Designing a minibinder against an Actinomadura peptidase inhibitor

The target is a peptidase inhibitor family I36 protein from Actinomadura rudentiformis.

Target sequence: MPAAFMIGALAPVGAVPSAHAEPAPRPFSAASAKDIRDCPDRRICVWTGENFAGIIQIYTETAAGNCTITALNYRSAYNRTGRSQRLWAFGCRGTNRTIANGSAIPAVGPYRSIGG

Starting binder sequence: MSRSEREALHIFREFVRETLNAMRYLLRLLRARPGSPEHREAERDFRDSQQFLRNIARVARAWFRSR

The predicted pose of the binder on its target:
């Protein structure tokens, strides 16, 4: 059992709690990983696997000019936020793709952040 | 391998990968001239990587709680 998880931040000033809009990742449902209906209304959801498979991550809308660092990379996404969002490589830099409200993309990335 | 085991392995692999990334960014930060664009970029990458690690920990906690 690996007990050597890093719990503390290396930078003392950077050890800030998650922001108020910080994602509330939802554990993967054992019943269905392929069902985009697992994505709640008013959220943007990303999955580690293609075709909405694997571990789902559920985020609130990222405001324009802001960046949400996801917890895991992702390879599919479904946007129910009501606004356009942008799927990004690390730190909302580099390769990206726009995802319109109501749009589901079964194969993308891997990406690691979401921008407004 | 069961679905549960695959998910746990994926979370663990992401943690290891991002720990190594954070170390790489820290080394770049320490080698860069203070005040330079390279220093600012490395600092941003290190900060984002630390946030990613915190996020992984939150996902792991939620995943285990749901089991």
């Amino acid at each position: 059992m690996p007990a050597a998880f890093m719990i503390g931040a290396l930078a003392p000033v950077g050890a800030v709690p998650s922001a108020h809009a910080e994602p509330a990742p939802r554990p993967f449902s054992a019943a269905s990983a392929k069902d985009i209906r697992d994505c709640p209304d008013r959220r943007i959801c990303v999955w580690t696997g293609e075709n909405f498979a694997g571990i789902i991550q559920i985020y609130t809308e990222t405001a324009a000019g802001n960046c949400t660092i996801t917890a895991l990379n992702y390879r599919s996404a479904y946007n129910r936020t009501g606004r356009s969002q942008r799927l990004w490589a690390f730190g909302c830099r580099g390769t990206n793709r726009t995802i319109a409200n109501g749009s589901a993309i079964p194969a993308v990335g891997p990406y690691r952040s979401i921008g407004g | 391998m069961s679905r549960s085991e695959r998910e746990a392995l994926h979370i663990f692999r992401e943690f290891v990968r991002e720990t190594l990334n954070a170390m790489r960014y820290l080394l770049r930060l320490l080698r860069a001239r203070p005040g330079s664009p390279e220093h600012r970029e490395a600092e941003r990458d290190f900060r984002d990587s630390q946030q990613f690690l915190r996020n992984i920990a939150r996902v792991a906690r939620a995943w285990f709680r749901s089991r």

All structures and changes in binding described here are computed predictions, and none has been checked by experiment.

1. The starting binder is the first reference. The mutation p.Ile11Phe replaces a first-helix residue that rests against target Ile55. The mutant is predicted to bind far worse and has no reliable docked arrangement. A rigid aromatic ring may be too bulky for the space that isoleucine fills.

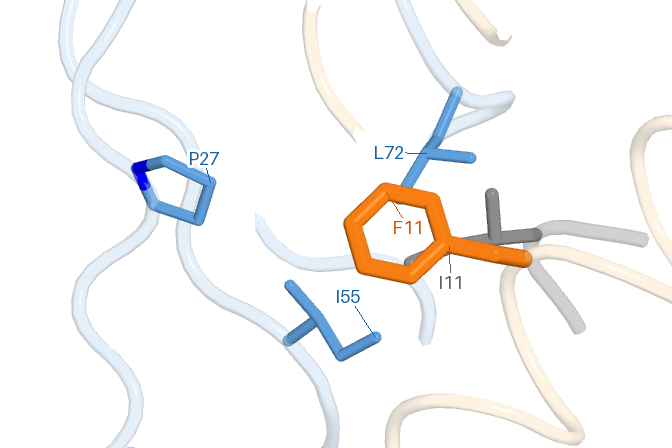
Close-up of p.Ile11Phe near target Pro27, Ile55 and Leu72, with the old side chain gray, the new one orange and target residues blue. The close-ups each come from a single predicted structure, whose polar contacts are dashed; the text goes by what most predictions agree on, which may be fewer bonds.

2. In the second helix, p.Ser49Thr alters a serine that only grazes target Phe90. This mutant is a much poorer predicted binder, with no dependable placement on the target. So faint a contact hardly explains the loss, though threonine's branched side chain is generally less comfortable in a helix.

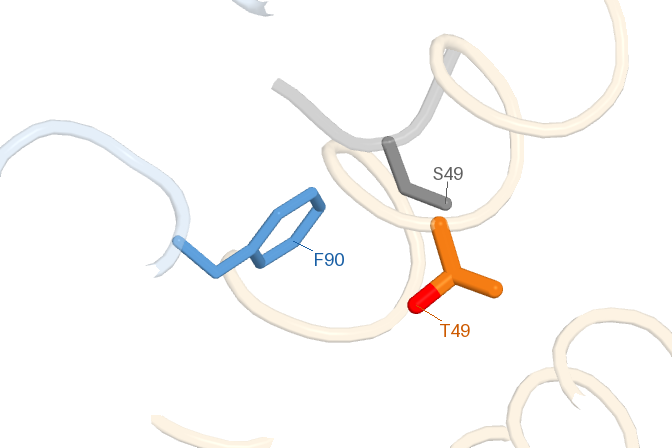
The mutation p.Ser49Thr beside target Phe90.

3. The mutations p.Phe15Tyr and p.Glu18Arg both fall in the first helix. Binder Phe15 has no lasting target contact, while Glu18 forms a salt bridge with target Arg112. The pair underperforms badly in silico, and its binding mode is uncertain. Turning an attraction into a repulsion is a plausible cause, but the tyrosine may contribute.

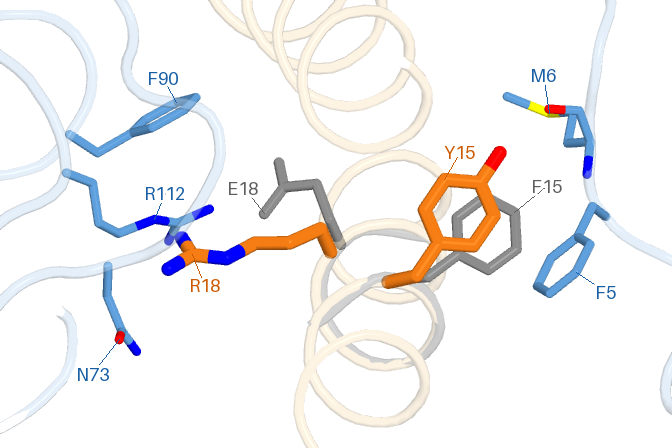
The mutations p.Phe15Tyr and p.Glu18Arg, overlaid on the reference's position near target Phe5, Phe90 and Arg112.

4. This mutant combines p.Ile11Met, p.Phe52Tyr and p.Arg58Met. Binder Ile11 meets target Ile55, Phe52 lies across target residues Ile69 to Leu72 and Arg112, and Arg58 brushes target Pro23 to Pro25. It is expected to be a far weaker binder, and no trustworthy complex emerges. Two packing positions change at once, so the loss cannot be assigned to one mutation.

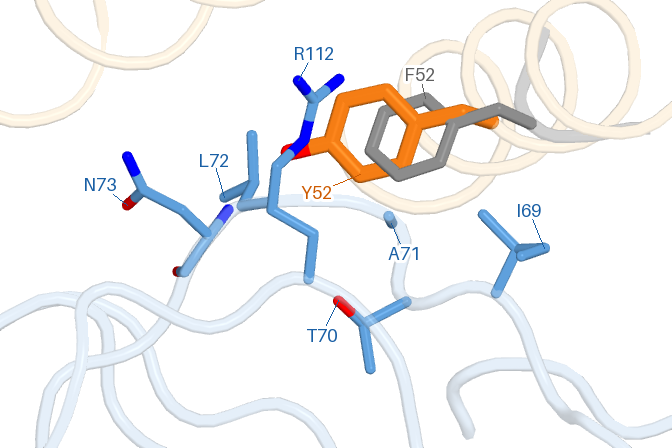
The mutation p.Phe52Tyr among target Ile69, Thr70, Ala71, Leu72 and Arg112.

5. Next come p.Arg44His, p.Ser49Ala and p.Ser66Arg. Binder Arg44 lies against target Arg93 despite their shared charge, Ser49 skims target Phe90, and Ser66 has no regular partner. The mutant is predicted to bind much worse, without a settled position. Removing a like-charge pair might seem helpful, but any benefit is evidently outweighed, perhaps by lost packing or the loss of Ser49.

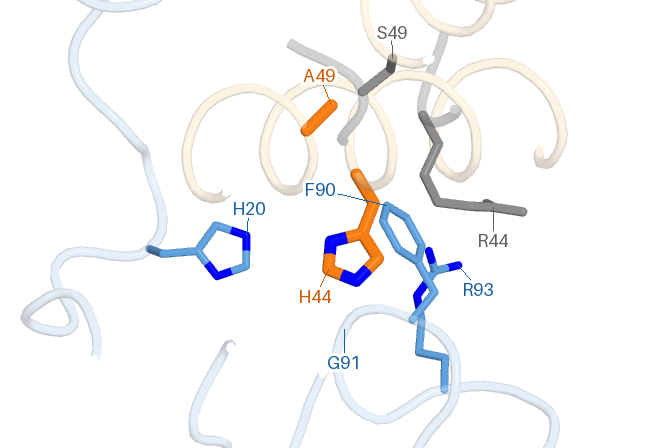
The mutations p.Arg44His and p.Ser49Ala near target Phe90, Gly91 and Arg93.

6. The first helix receives p.Arg3Glu, p.Ile11Leu and p.Phe12Tyr. Binder Ile11 contacts target Ile55, while Arg3 and Phe12 lightly touch target Ser32 and Phe5, respectively. The result is a far poorer predicted binder that cannot be placed with confidence. Position 11 may need isoleucine's particular shape, although a charge reversal and a new hydroxyl complicate that reading.

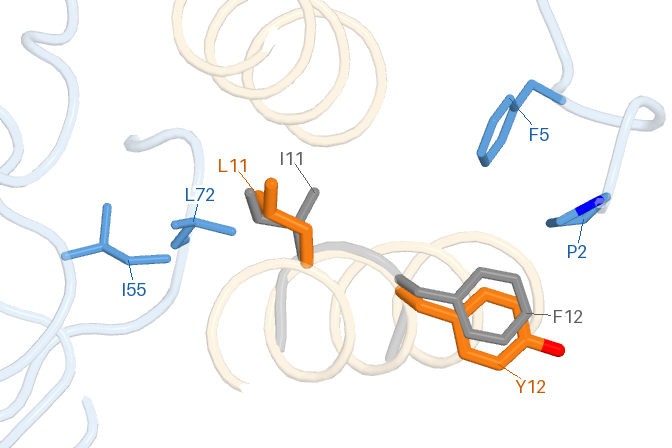
The mutations p.Ile11Leu and p.Phe12Tyr, overlaid on the reference's position near target Phe5, Ile55 and Leu72.

7. The mutation p.Asn21Arg changes a first-helix residue at the very edge of contact with target Arg112. The mutant outperforms the reference in silico and replaces it. The binder shifts, and Arg21 now lies against target Arg112. Charge alone argues against this pairing, so the gain may come from the longer side chain's added contact or from the repositioning.

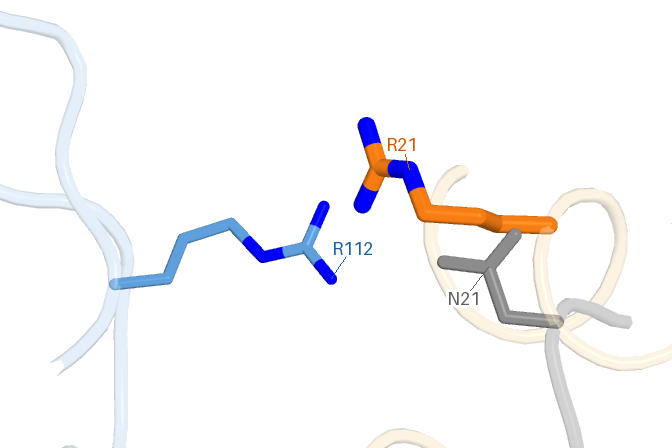
The mutation p.Asn21Arg beside target Arg112.

8. On the Arg21 reference, p.Ile11Leu is paired with p.Asp45Gln. Binder Ile11 sits against target Ile55, and Asp45 makes a salt bridge with target Arg93. This mutant is expected to be a much weaker binder, and its docking is unresolved. Glutamine cannot supply the negative charge, and every mutant replacing Ile11 has fared badly, so either change could be responsible.

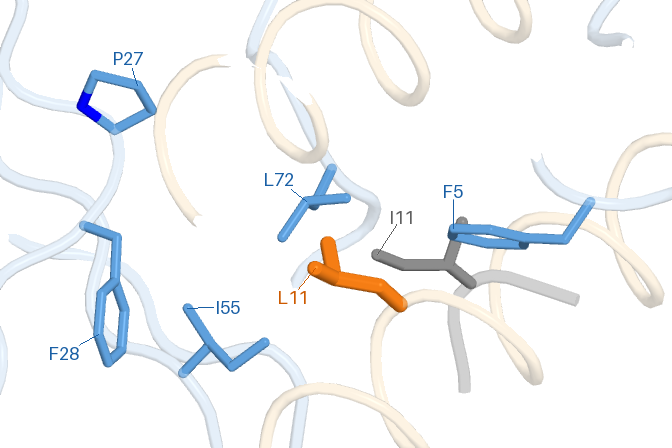
The mutation p.Ile11Leu near target Phe28, Ile55 and Leu72.

9. The mutations p.Glu7Asp, p.His10Val and p.Glu14Ser shorten three side chains along the first helix. Binder Glu7 touches target Ile55, His10 touches target Thr48, and Glu14 contacts target Leu72 and hydrogen-bonds to Asn73. The mutant is a better predicted binder, and all three mutations are kept. Asp7 still meets target Ile55, but Val10 and Ser14 make only glancing contacts and the hydrogen bond is gone. Smaller residues may let the helix settle differently, since the binder moves, but the contacts themselves do not explain the gain.

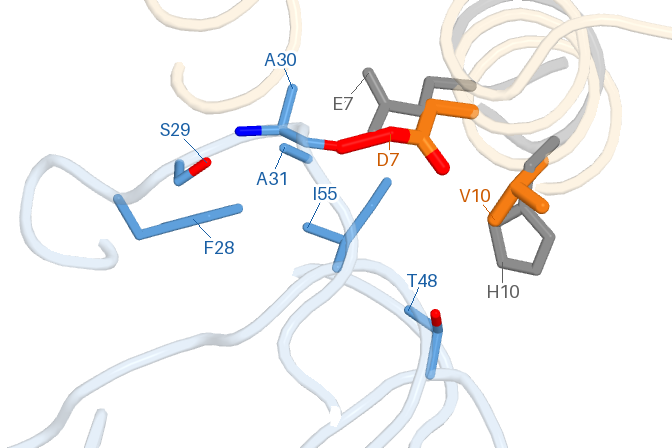
The mutations p.Glu7Asp and p.His10Val near target Ala30, Thr48 and Ile55.

10. Late in the second helix are p.Arg58Gln and p.Trp63His. In the current reference, binder Arg58 forms a salt bridge with target Glu22, and Trp63 just reaches target Ala30. The mutant is predicted to bind better and becomes the reference. After another shift, Gln58 rests on target Phe28, His63 has no stable partner, and binder Val59 leaves target Ala71. The new packing may offset the lost salt bridge, though neither mutation is tested alone.

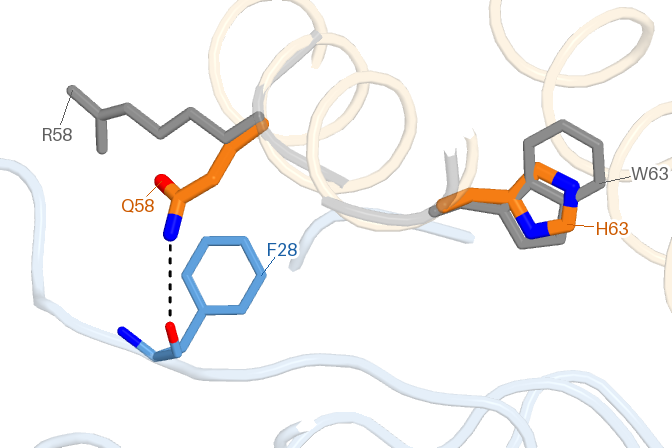
The mutations p.Arg58Gln and p.Trp63His near target Phe28, with the old binder overlaid on the new position.

11. This mutant carries p.Arg44Gln and p.Phe52Leu. Binder Arg44 leans on target Arg93, and Phe52 spans target Ile69 to Leu72 and Arg112. It underperforms by a wide margin in silico. The binder docks in a different way, with Gln44 out of contact and Leu52 touching only target Ile69. Leucine probably cannot cover the surface that a ring covers, and losing the Arg44 contact may add to the cost.

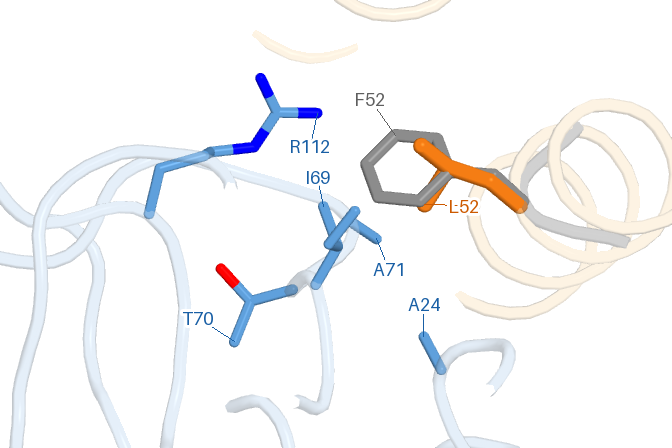
The mutation p.Phe52Leu near target Ile69, Ala71 and Arg112, with the old binder overlaid on the new position.

12. The mutations p.Asp7Glu and p.Gln58Arg restore two starting residues. Binder Asp7 now hydrogen-bonds to target Ser32 and touches Ile55, while Gln58 contacts target Phe28. The mutant is a poorer predicted binder, so the reference stands. In the shifted complex, Glu7 keeps target Ile55 but lacks the hydrogen bond, and Arg58 finds no consistent partner. Either lost contact could account for the decline.

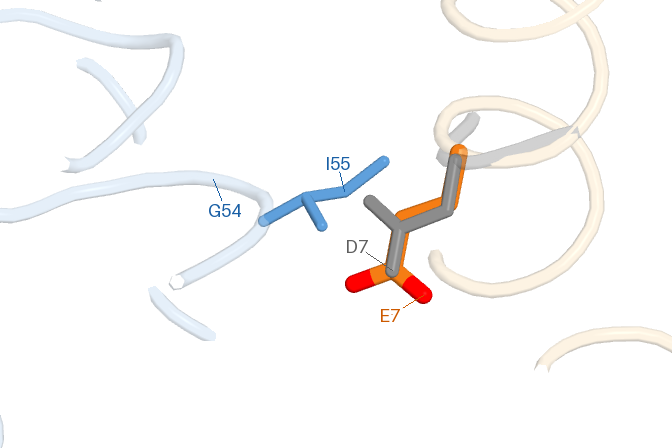
The mutation p.Asp7Glu near target Gly54 and Ile55, with the old binder overlaid on the new position.

13. Here p.Arg17Tyr, p.Glu18Asp and p.Arg21Tyr are combined. Binder Arg17 has no persistent contact, Glu18 pairs with the charge of target Arg112, and Arg21 lies against that same arginine. The mutant is expected to be a far weaker binder, with no credible docking. Aspartate may be too short for the salt bridge, or the two rings may fit poorly.

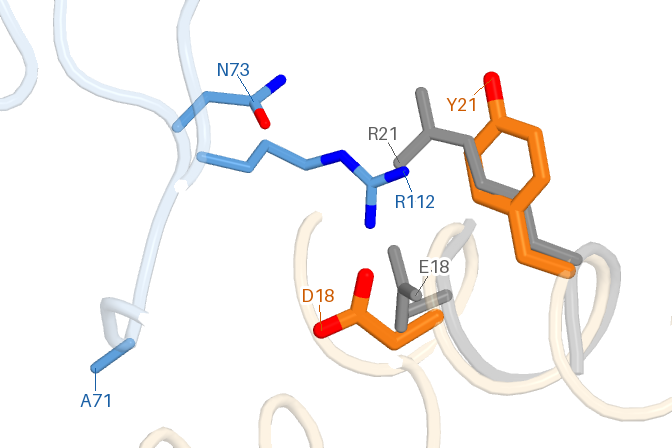
The mutations p.Arg21Tyr and p.Glu18Asp, overlaid on the reference's position near target Ala71, Asn73 and Arg112.

14. The second helix receives p.His39Ser, p.Asp48Gln and p.Ile56Val. Binder His39 makes no steady contact, Asp48 touches target Ile69 and forms a salt bridge with Arg93, and Ile56 meets target Leu72. The mutant is predicted to bind far worse, and its placement is unreliable. Neutralizing the aspartate and trimming the isoleucine could each weaken this helix's hold.

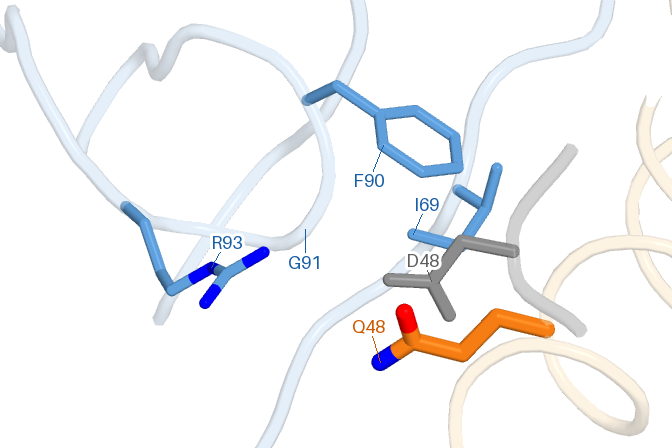
The mutation p.Asp48Gln near target Ile69, Phe90 and Arg93.

15. The mutation p.Phe52Tyr returns, this time with p.Arg67Gln. Binder Phe52 covers target Ile69 to Leu72 and Arg112, while the terminal Arg67 has no regular contact. The mutant is expected to be a stronger binder and becomes the reference. Tyr52 keeps most of the ring's contacts, exchanges target Leu72 for Phe90, and hydrogen-bonds to the backbone of target Gly91 and Arg112. As the binder shifts, its Arg21 moves from target Arg112 to Phe90, Ser49 also meets Phe90, and Ile56 gains target Ala71. Gln67 remains unengaged, so the hydroxyl is the likelier, though unproven, source of the gain. The same tyrosine in mutant 4 had different companion mutations and a different background.

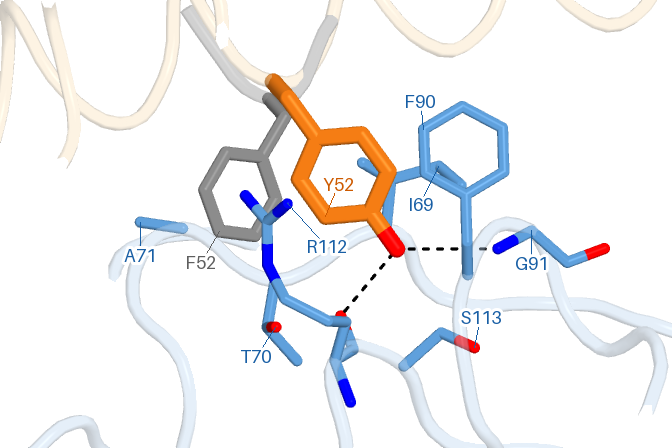
The mutation p.Phe52Tyr among target Ile69, Ala71, Phe90, Gly91 and Arg112.

16. The mutations p.Tyr52Gln and p.Asn55Gln alter residues one turn apart. Binder Tyr52 makes the contacts just described, and Asn55 touches target Thr70 and Ala71 and hydrogen-bonds to the backbone of Ile69 and Thr70. The mutant is a much poorer predicted binder. Gln52 and Gln55 each make one backbone hydrogen bond, but position 52 no longer reaches target Phe90, Gly91 or Arg112. The binder shifts, its Gln51 leaves target Ile69, and its Arg21 returns to target Arg112. A flexible amide seems a poor substitute for the broad ring.

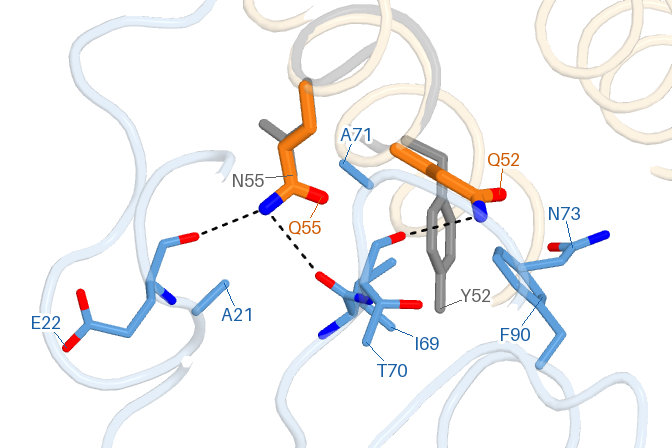
The mutations p.Tyr52Gln and p.Asn55Gln near target Ile69, Thr70 and Ala71, with the old binder overlaid on the new position.

17. This mutant joins p.Asp45Gln with p.Ser49Asp. Both original residues contact target Phe90, and Asp45 also forms a salt bridge with target Arg93. It underperforms severely in silico, leaving no well-defined complex. Moving the negative charge one turn along the helix probably takes it away from the arginine and puts it against a nonpolar ring.

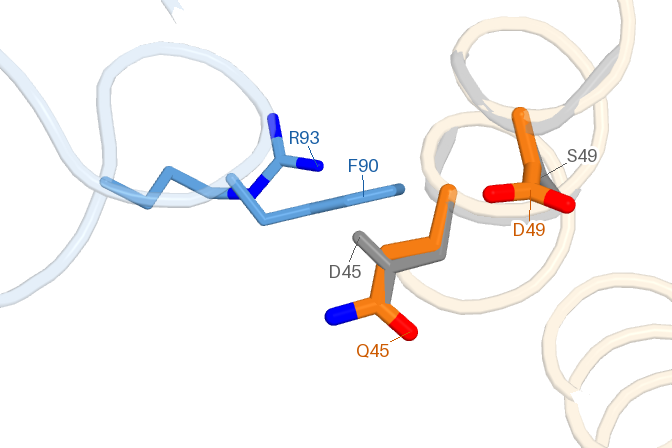
The mutations p.Asp45Gln and p.Ser49Asp, overlaid on the reference's position near target Phe90 and Arg93.

18. The mutation p.Ile56Phe enlarges a residue nestled against target Ala71 and Leu72. The mutant is predicted to bind much worse, with no convincing bound arrangement. The ring may crowd this strand of the target. Valine here also belonged to a poor mutant, which is consistent with a site sized for isoleucine.

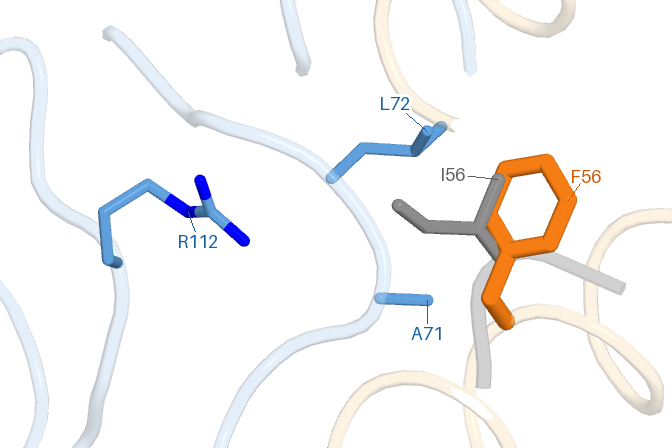
The mutation p.Ile56Phe near target Ala71, Leu72 and Arg112.

The best design overall is mutant 15, which is a far better predicted binder than the start and has a confidently modelled interface. It carries p.Glu7Asp, p.His10Val, p.Glu14Ser, p.Asn21Arg, p.Phe52Tyr, p.Arg58Gln, p.Trp63His and p.Arg67Gln.

Final binder sequence: MSRSERDALVIFRSFVRETLRAMRYLLRLLRARPGSPEHREAERDFRDSQQYLRNIAQVARAHFRSQ

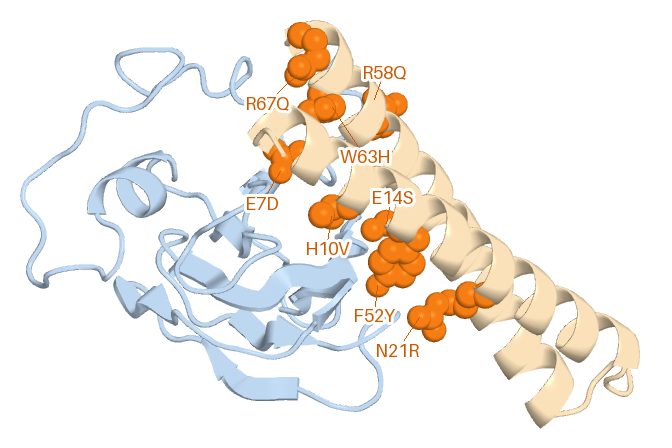
The whole final complex, with the target pale blue, the binder pale orange and side chains that differ from the start as orange spheres.

For this target, the predictions favor a second helix laid along target Ile69 to Leu72. Binder position 52 suits an aromatic ring, with tyrosine adding backbone hydrogen bonds in the final design. Beside it, Asn55 bonds to the target backbone and Ile56 covers target Ala71 and Leu72. Binder Asp45 and Asp48 supply negative charge for target Arg93, while Tyr25 and the small Ser49 lie against target Phe90. On the first helix, the predictions favor Ile11 against target Ile55, Glu18 opposite target Arg112, and, as a group, short side chains at 7, 10 and 14. Binder Arg21 and Arg44 are accommodated despite nearby target arginines, so like charges alone are no reason to remove them.

The clearest changes to avoid, each tested alone, are phenylalanine at 11 or 56 and threonine at 49. Mutants that lose the ring at 52 or alter the acids at 18, 45 or 48 also have much weaker predicted binding, although those mutations always came with others.